Stepwise changes to a nanobody against SFRICE_020682

Target, SFRICE_020682: MTLATVPKYRKLTKMNKHGKYPVISSNNKEIKILCQLVVKPQNSSNMDRFELKTALHLLPVISDDETSVKKFIDNIQYYNYSLLIKPECKKNLIKFILKSRLSQSAKLRLEDDYTSVEALIRDMQIELLPKKGAAAIQNKLQKTRQNDMPIVDYGKLITELFVDLTISQADGNTECNNILKSIHEKQAIKQFSDGFRNRRISTIISARNYSSLKDAIQAAQDE

Starting nanobody, numbered sequentially along the chain: QVKLQESGGGLVQPGGSLRLSCASSVPIFSFTMMGWYRQAPGKQRELVAGIPTNGNKIYADSVKGRFTISRDDAKNTVFLQMNSLTTEDTAVYYCNAANEDGLDQTHYWGQGTQVTVSS

This is the structural model for those sequences.
């Protein structure tokens, strides 16, 4: 195995599906875009604009340590919901982060653009934070039981664990991710079905052989 | 139709506590995020606390350590525990549910509940 096959070189060819993004010719164009967002009047429907002062406060330049990255990710989510930014302004938020808030090493690990704030956050978690080992995630999945949780909370926890396990093993390969997702979802359905507090529900859900964890969760709620 | 019903507001002395509840007419697991916003007279609405379905709870800096958001998916209810209240916390508090699809956010709002902190 060689490092030449590592995914970092794969990122250079990725394209945005949702449309064409401008070719960046200079820092002045990026600054003009950001400044246009700041000019909006306060008394309009004010939840539709990007405010540079607020963005600079919430999103200081990231350092590479785990705590700084985690806090920055939480602040992206706060900003994303606090200002109710319109879709076109969210593209500018993404560019602001990528062009002005990242360390040089972080820029090299991330893509040049993202189709959503969620996609940016997910890639930051994968590329800039320590990965949990697949073995540790799998062990936690196998130990997870309903215990005192409502069925919905139990289902959410199982879902998060199988998704995290899939991502950990796929290592950024989309085709591998799709194959592994199918395999891990089947394991997650079995774990979900076996772990109910009420053994009658476990027997019923296990007997029905659901192909989707979402459907198994819904069925368990209906019982 | 999504309906959100707030309760638990009222008058409280400085240093006191209140617990707000928001009941949803539909399963709250189906939303991307649930949260509480507030608006004082003459001020813009601000996000106080959010609880994403996937991800960490988020808080305004002004309430960190004093407020706690939580959810009970079986009851389709989101809570805001507010401790160590000050007069600066006086506002109408709104429950919000959000769905995010790509770059689009759709928001559903409750009617609001008044919280007044006065000596």
């Amino acid at each position: 195995m060689t490092l030449a096959t590592v995914p970092k070189y794969r990122k250079l060819t990725k394209m945005n599906k949702h449309g064409k993004y401008p070719v960046i010719s200079s820092n002045n164009k990026e600054i003009k875009i950001l400044c246009q967002l700041v000019v909006k009047p306060q008394n309009s429907s004010n939840m539709d604009r990007f405010e540079l002062k607020t963005a600079l406060h919430l999103l200081p330049v990231i350092s590479d340590d785990e705590t700084s990255v985690k806090k920055f990710i939480d602040n992206i989510q706060y900003y994303n919901y606090s200002l109710l930014i319109k879709p076109e302004c969210k593209k500018n938020l993404i560019k602001f982060i990528l062009k002005s808030r990242l360390s040089q090493s972080a820029k090299l690990r991330l893509e040049d653009d993202y189709t959503s704030v969620e996609a940016l956050i997910r890639d930051m978690q994968i590329e800039l934070l320590p990965k949990k080992g697949a073995a540790a995630i799998q062990n936690k999945l196998q130990k997870t039981r309903q215990n005192d949780m409502p069925i919905v909370d139990y289902g959410k926890l199982i879902t998060e664990l199988f998704v995290d396990l899939t991502i950990s093993q796929a290592d950024g390969n989309t085709e591998c991710n799709n194959i592994l997702k199918s395999i891990h979802e089947k394991q997650a359905i079995k774990q979900f079905s076996d772990g109910f507090r009420n053994r009658r529900i476990s027997t019923i859900i296990s007997a029905r052989n659901y192909s989707s964890l979402k459907d198994a969760i819904q069925a368990a709620q209906d019982e | 139709q999504v309906k959100l019903q707030e309760s638990g507001g009222g008058l409280v002395q400085p240093g006191g506590s209140l617990r707000l509840s928001c009941a949803s007419s539909v399963p709250i697991f189906s939303f991307t995020m649930m949260g509480w916003y507030r608006q004082a007279p003459g001020k813009q609405r601000e996000l106080v606390a959010g609880i994403p379905t996937n991800g960490n709870k988020i808080y305004a800096d002004s309430v960190k350590g004093r407020f706690t958001i939580s959810r009970d998916d079986a009851k389709n209810t989101v809570f805001l525990q507010m401790n160590s209240l000050t007069t600066e916390d006086t506002a109408v508090y709104y429950c919000n549910a959000a769905n995010e699809d790509g770059l689009d956010q759709t928001h559903y709002w409750g009617q609001g509940t008044q919280v007044t902190v006065s000596s």

All structures and binding outcomes here are computed predictions, not measurements.

Step 1. The predicted affinity conferred by Thr53Phe/Tyr59Ile/Asp104Glu falls far below that of the starting design, which remains the incumbent. Beforehand, binder Thr53 has no stable contact, while Tyr59 and Asp104 only graze target Tyr78 and Pro87, respectively. The variant cannot be placed reliably on the target, a loss these sparse contacts do not explain.

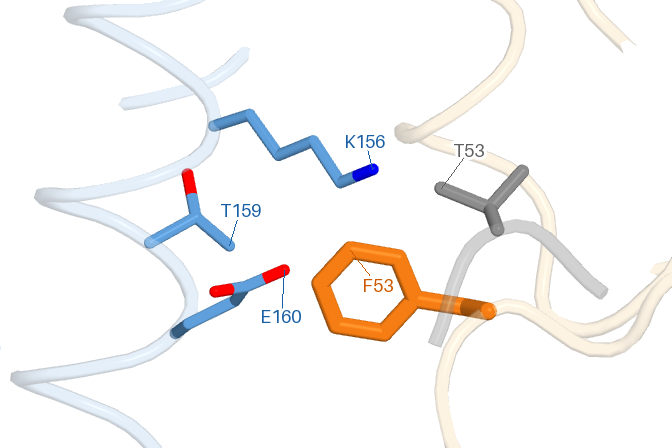
Thr53Phe is shown with the old side chain in gray, the new one in orange, and target Lys156, Thr159 and Glu160 in blue. Here and below, any dashes link polar atoms that lie close in one sampled model; the text goes by what most predictions agree on, which may be fewer bonds.

Step 2. Pro52Val/Asn56Arg/Leu103His is predicted to be strongly detrimental to binding relative to the incumbent. Binder Asn56 in CDR2 originally hydrogen-bonds to target Asp74, and Leu103 in CDR3 rests against target Pro87 and Lys91. No dependable pose emerges, perhaps because the longer arginine or the more polar histidine fits its site poorly.

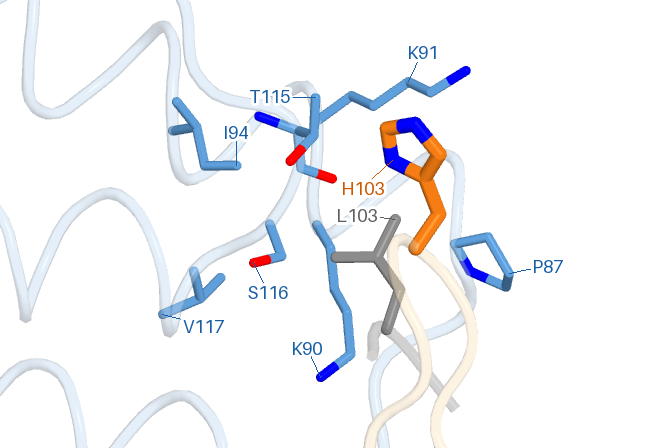
Leu103His is shown with target Pro87, Lys90, Lys91 and Ser116.

Step 3. The Ser30Ala/Thr32Asn/Asp104Thr variant is modelled to bind better and becomes the incumbent. In CDR1, position 30 still lacks a stable contact, and Asn32 brushes target Glu118 as well as Tyr81. In CDR3, Thr104 grazes target Pro87 as the aspartate did, but without its charge. Elsewhere, binder Tyr37 and His107 gain packing against target Leu83, with His107 leaving target Leu84. Binder Glu100 loses its hydrogen bond to target Tyr81 and approaches the like-charged Glu118, and binder Gln105 stops packing against target Lys90. The benefit may come from this resettling and cannot be assigned to one change.

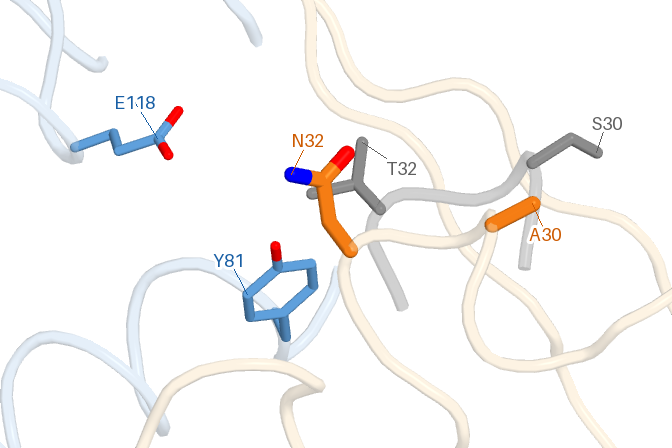
Thr32Asn and Ser30Ala are shown with target Tyr81 and Glu118.

Step 4. The computed affinity with Asn32Tyr/Leu103Asp trails the incumbent's by a wide margin. In the incumbent, Asn32 is peripheral, whereas Leu103 lies against target Pro87, Lys90, Lys91 and Ser116. Aspartate might seem suited to two lysines, yet the variant finds no convincing placement. Leucine may be using their hydrocarbon stems, although the bulky Tyr32 could also be responsible.

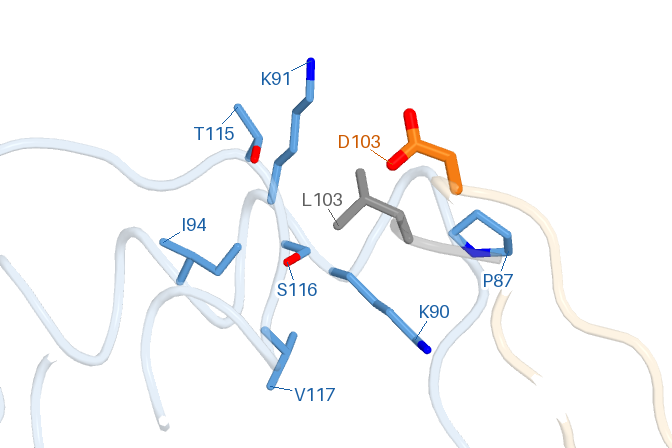
Leu103Asp is overlaid on the earlier pose with target Pro87, Lys90, Lys91 and Ser116.

Step 5. Tyr59His/Ala98Ser/Leu103Ile is expected to impair binding severely compared with the incumbent. Binder Tyr59 only skims target Tyr78, but Ala98 in CDR3 sits against target Tyr81, and Leu103 covers the patch around target Lys90. The variant's pose is unresolved. A hydroxyl at 98 or a branch nearer the backbone at 103 could disturb close packing, conservative as both changes look.

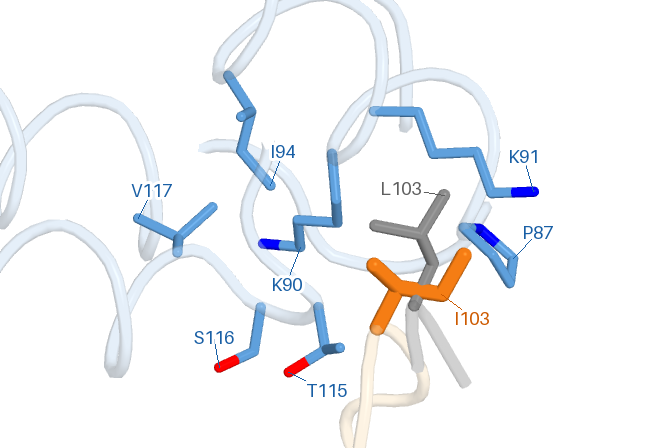
Leu103Ile is shown with target Pro87, Lys90, Lys91 and Ser116.

Step 6. For the Asn32Glu/Lys57Ile variant, predicted binding is far worse than for the incumbent. Binder Lys57 has no lasting contact, and Asn32 lightly meets target Tyr81 and Glu118. A glutamate at 32 might repel Glu118, which already has binder Glu100 nearby, but there is no reliable pose to confirm this.

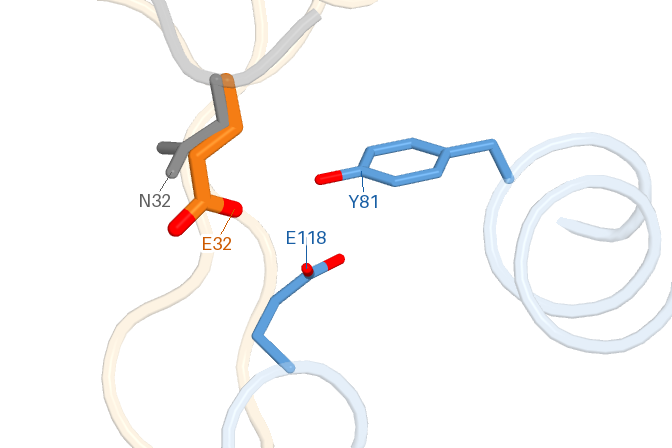
Asn32Glu is shown with target Tyr81 and Glu118.

Step 7. The modelled affinity conferred by Thr53Asp/Glu100Phe/Leu103Met is much lower than the incumbent's. Binder Glu100 in CDR3 hydrogen-bonds to target Asn80 and forms a salt bridge with target Lys90, and a phenylalanine side chain can do neither. This may be why no clear pose is found, though the variant also alters the packing residue at 103 and adds charge at the previously unengaged position 53.

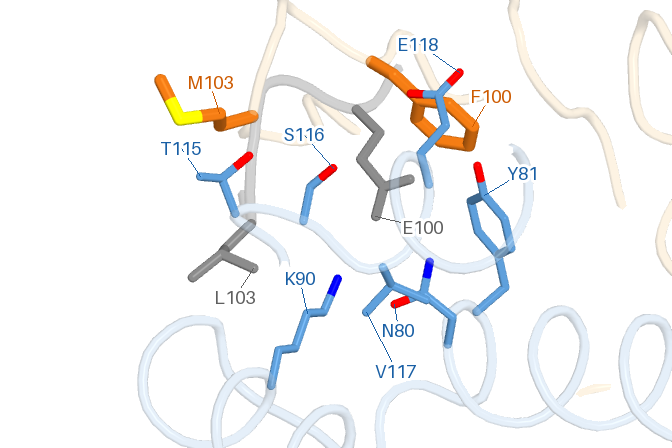
Leu103Met and Glu100Phe are overlaid on the earlier pose with target Asn80, Tyr81, Lys90, Ser116 and Glu118.

Step 8. Ile58Thr/Gly102Asn is computed to be highly detrimental relative to the incumbent. Binder Ile58 in CDR2 spans Asp74, Gln77 and Tyr78 on a target helix, while Gly102 just reaches target Ser116. The variant has no trustworthy placement. Threonine offers the helix less nonpolar surface, and replacing glycine may restrict the shape of CDR3.

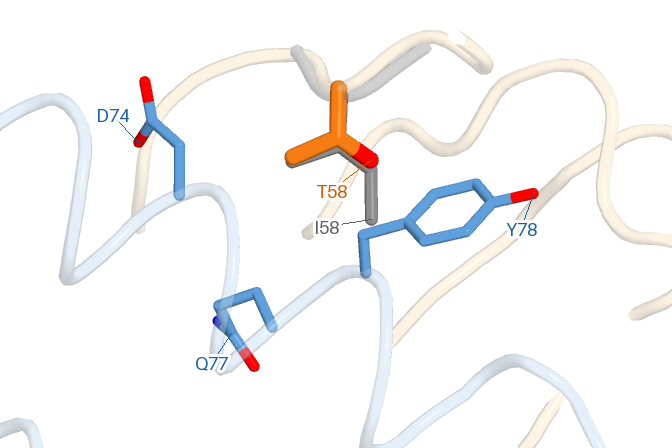
Ile58Thr is overlaid on the earlier pose with target Asp74, Gln77 and Tyr78.

Step 9. The Met33Phe/Asn54Thr/Glu100Asp variant is predicted to bind much worse than the incumbent. Binder Phe33 packs against target Tyr81 as methionine did, and position 54, formerly unengaged, gains hydrogen bonds to target Gln77 and Glu118. Asp100, however, loses the links to target Asn80 and Lys90 and merely grazes Glu118. The pose shifts, costing binder Leu47 its backbone hydrogen bond to target Tyr78 and binder Ala60 its packing there. Aspartate may be too short for this site, and the new bonds apparently do not compensate.

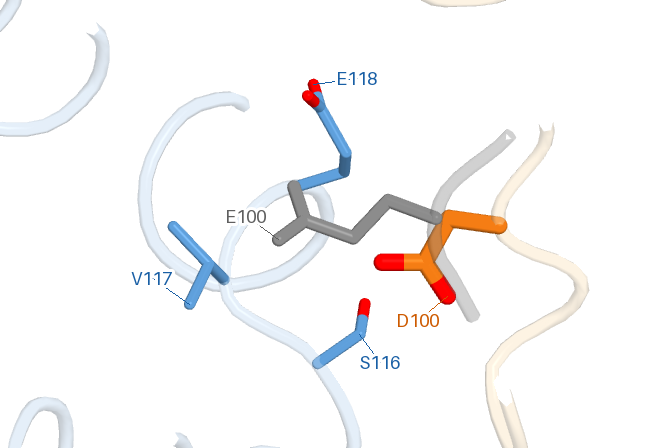
Glu100Asp is shown with target Ser116, Val117 and Glu118, with the old binder overlaid on the new pose.

Step 10. The affinity expected from Pro52Thr/Glu100Leu lags far behind the incumbent's. Binder Pro52 makes only marginal contact with target Gln77, whereas Glu100 holds target Asn80 and Lys90. Leucine approximates glutamate's size without its polar end, a plausible reason why the variant cannot be positioned with confidence.

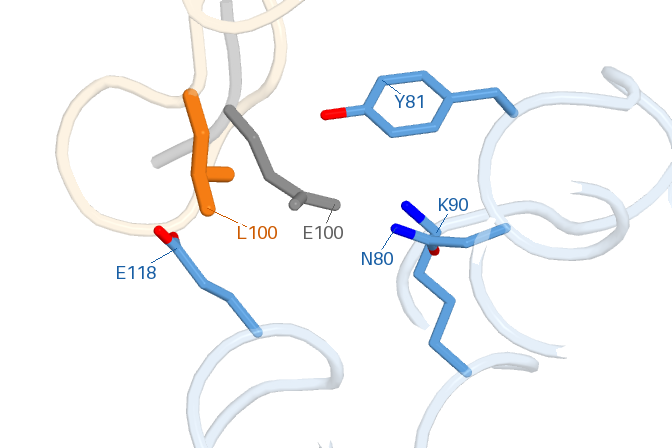
Glu100Leu is overlaid on the earlier pose with target Asn80, Tyr81, Lys90 and Glu118.

Step 11. Met33Leu/Glu100Val is predicted to be very harmful to binding relative to the incumbent. Binder Met33 in CDR1 lies against target Tyr81, where a branched leucine may adapt less readily. Valine at 100 removes the like charge near target Glu118, but also the carboxylate that pairs with target Lys90. No credible pose results, consistent with the salt bridge mattering more than the repulsion.

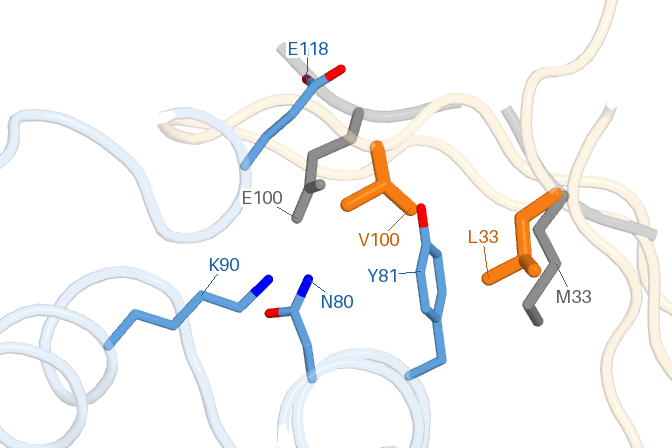
Glu100Val and Met33Leu are overlaid on the earlier pose with target Asn80, Tyr81, Lys90 and Glu118.

Step 12. For the Tyr59Asp/Gln105Ser variant, modelled binding is far weaker than for the incumbent. Binder position 59 skims target Tyr78 both before and after. Gln105 in CDR3 hydrogen-bonds to the backbone of target Asn80 and packs against Tyr81, whereas the shorter serine bonds to target Lys90 instead. The pose moves, and despite some new CDR3 packing, binder Leu47 loses its backbone bond to target Tyr78 and binder Tyr37 leaves target Leu83. As in step 9, the decline may reflect disturbed framework contacts.

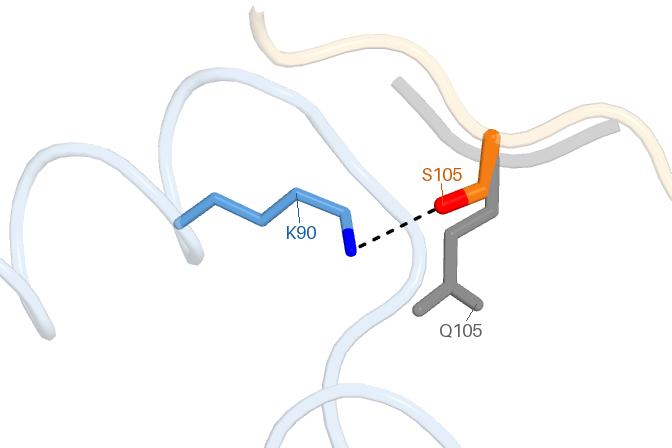
Gln105Ser is shown with target Lys90, with the old binder overlaid on the new pose.

Step 13. The predicted affinity conferred by Phe29Ser/Pro52Phe exceeds the incumbent's, and both changes are carried forward. Binder Phe29, which met target Val152 in the starting design, has no stable contact by now, nor does its replacement. In CDR2, Phe52 packs against target Gln77 and Tyr81, where proline only brushed Gln77. Binder Asn56 also switches its hydrogen bond from target Asp74 to Gln77. The added aromatic surface is the likelier source of the gain, though neither change is tested alone.

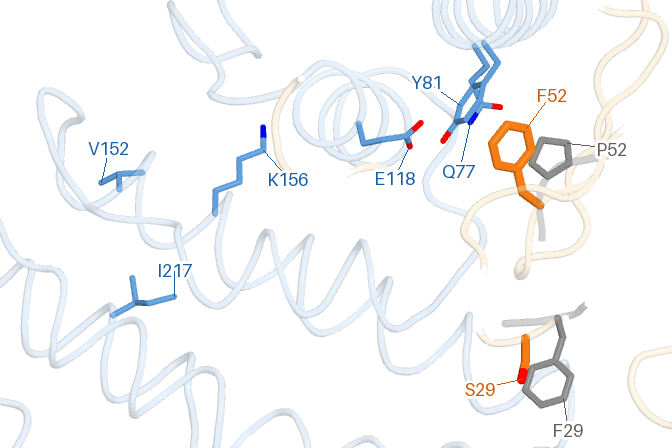
Pro52Phe and Phe29Ser are shown with target Gln77, Tyr81, Glu118 and Val152.

Step 14. Lys57Val/Gly102Asp is expected to be strongly detrimental relative to the new incumbent. Val57 gives up the lysine's slight contact with target Asp74, Asp102 grazes target Ser116 as glycine did, and binder Leu47 loses its packing against target Ser82. These small differences hardly explain so large a drop. Added negative charge or strain in CDR3 may contribute.

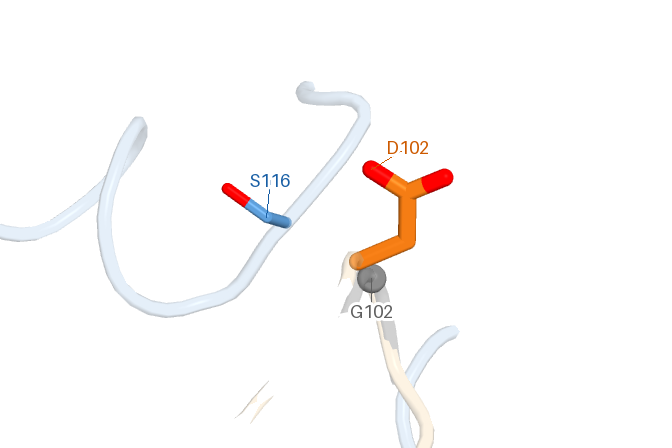
Gly102Asp is shown with target Ser116, with the old binder overlaid on the new pose.

The best design is that of step 13, carrying Phe29Ser/Ser30Ala/Thr32Asn/Pro52Phe/Asp104Thr. It is predicted to bind far better than the starting design, with moderate confidence in the modelled interface.

Final sequence: QVKLQESGGGLVQPGGSLRLSCASSVPISAFNMMGWYRQAPGKQRELVAGIFTNGNKIYADSVKGRFTISRDDAKNTVFLQMNSLTTEDTAVYYCNAANEDGLTQTHYWGQGTQVTVSS

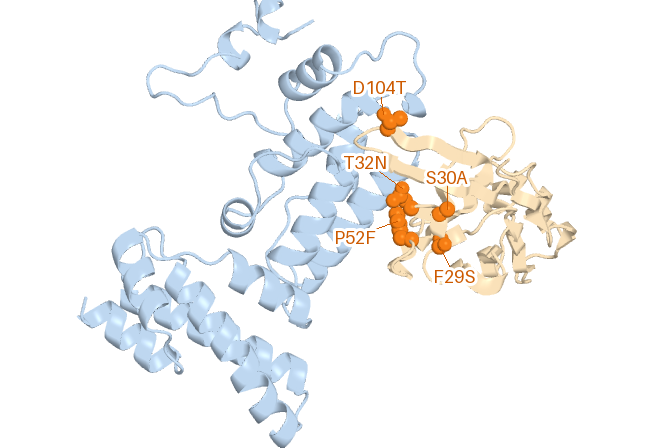
The final complex is shown with the target in pale blue, the binder in pale orange and the changed side chains as orange spheres.

The predictions favor a binder that covers the helical target surface around Gln77, Tyr78 and Tyr81 with nonpolar side chains: Met33, Leu47, Ile58, the small Ala60 and Ala98, and an aromatic ring at 52. Binder Tyr37, His107 and Trp109 add packing against target Leu83 in the adjoining loop. Hydrogen bonds from binder Tyr37, Asn56, Gln105 and the Leu47 backbone appear to orient this surface. In CDR3, the predictions favor glutamate at 100 to reach target Asn80 and Lys90, and leucine at 103 beside target Lys90 and Lys91.

Because changes always come in groups, what to avoid is inferred. Every variant that replaces binder Tyr59, Glu100, Gly102 or Leu103 has much weaker predicted binding, as do those that replace Met33 or Lys57 or shorten Ile58 or Gln105. The favored designs alter weakly engaged positions while keeping the salt bridge and the framework's hold on target Tyr78 and Tyr81.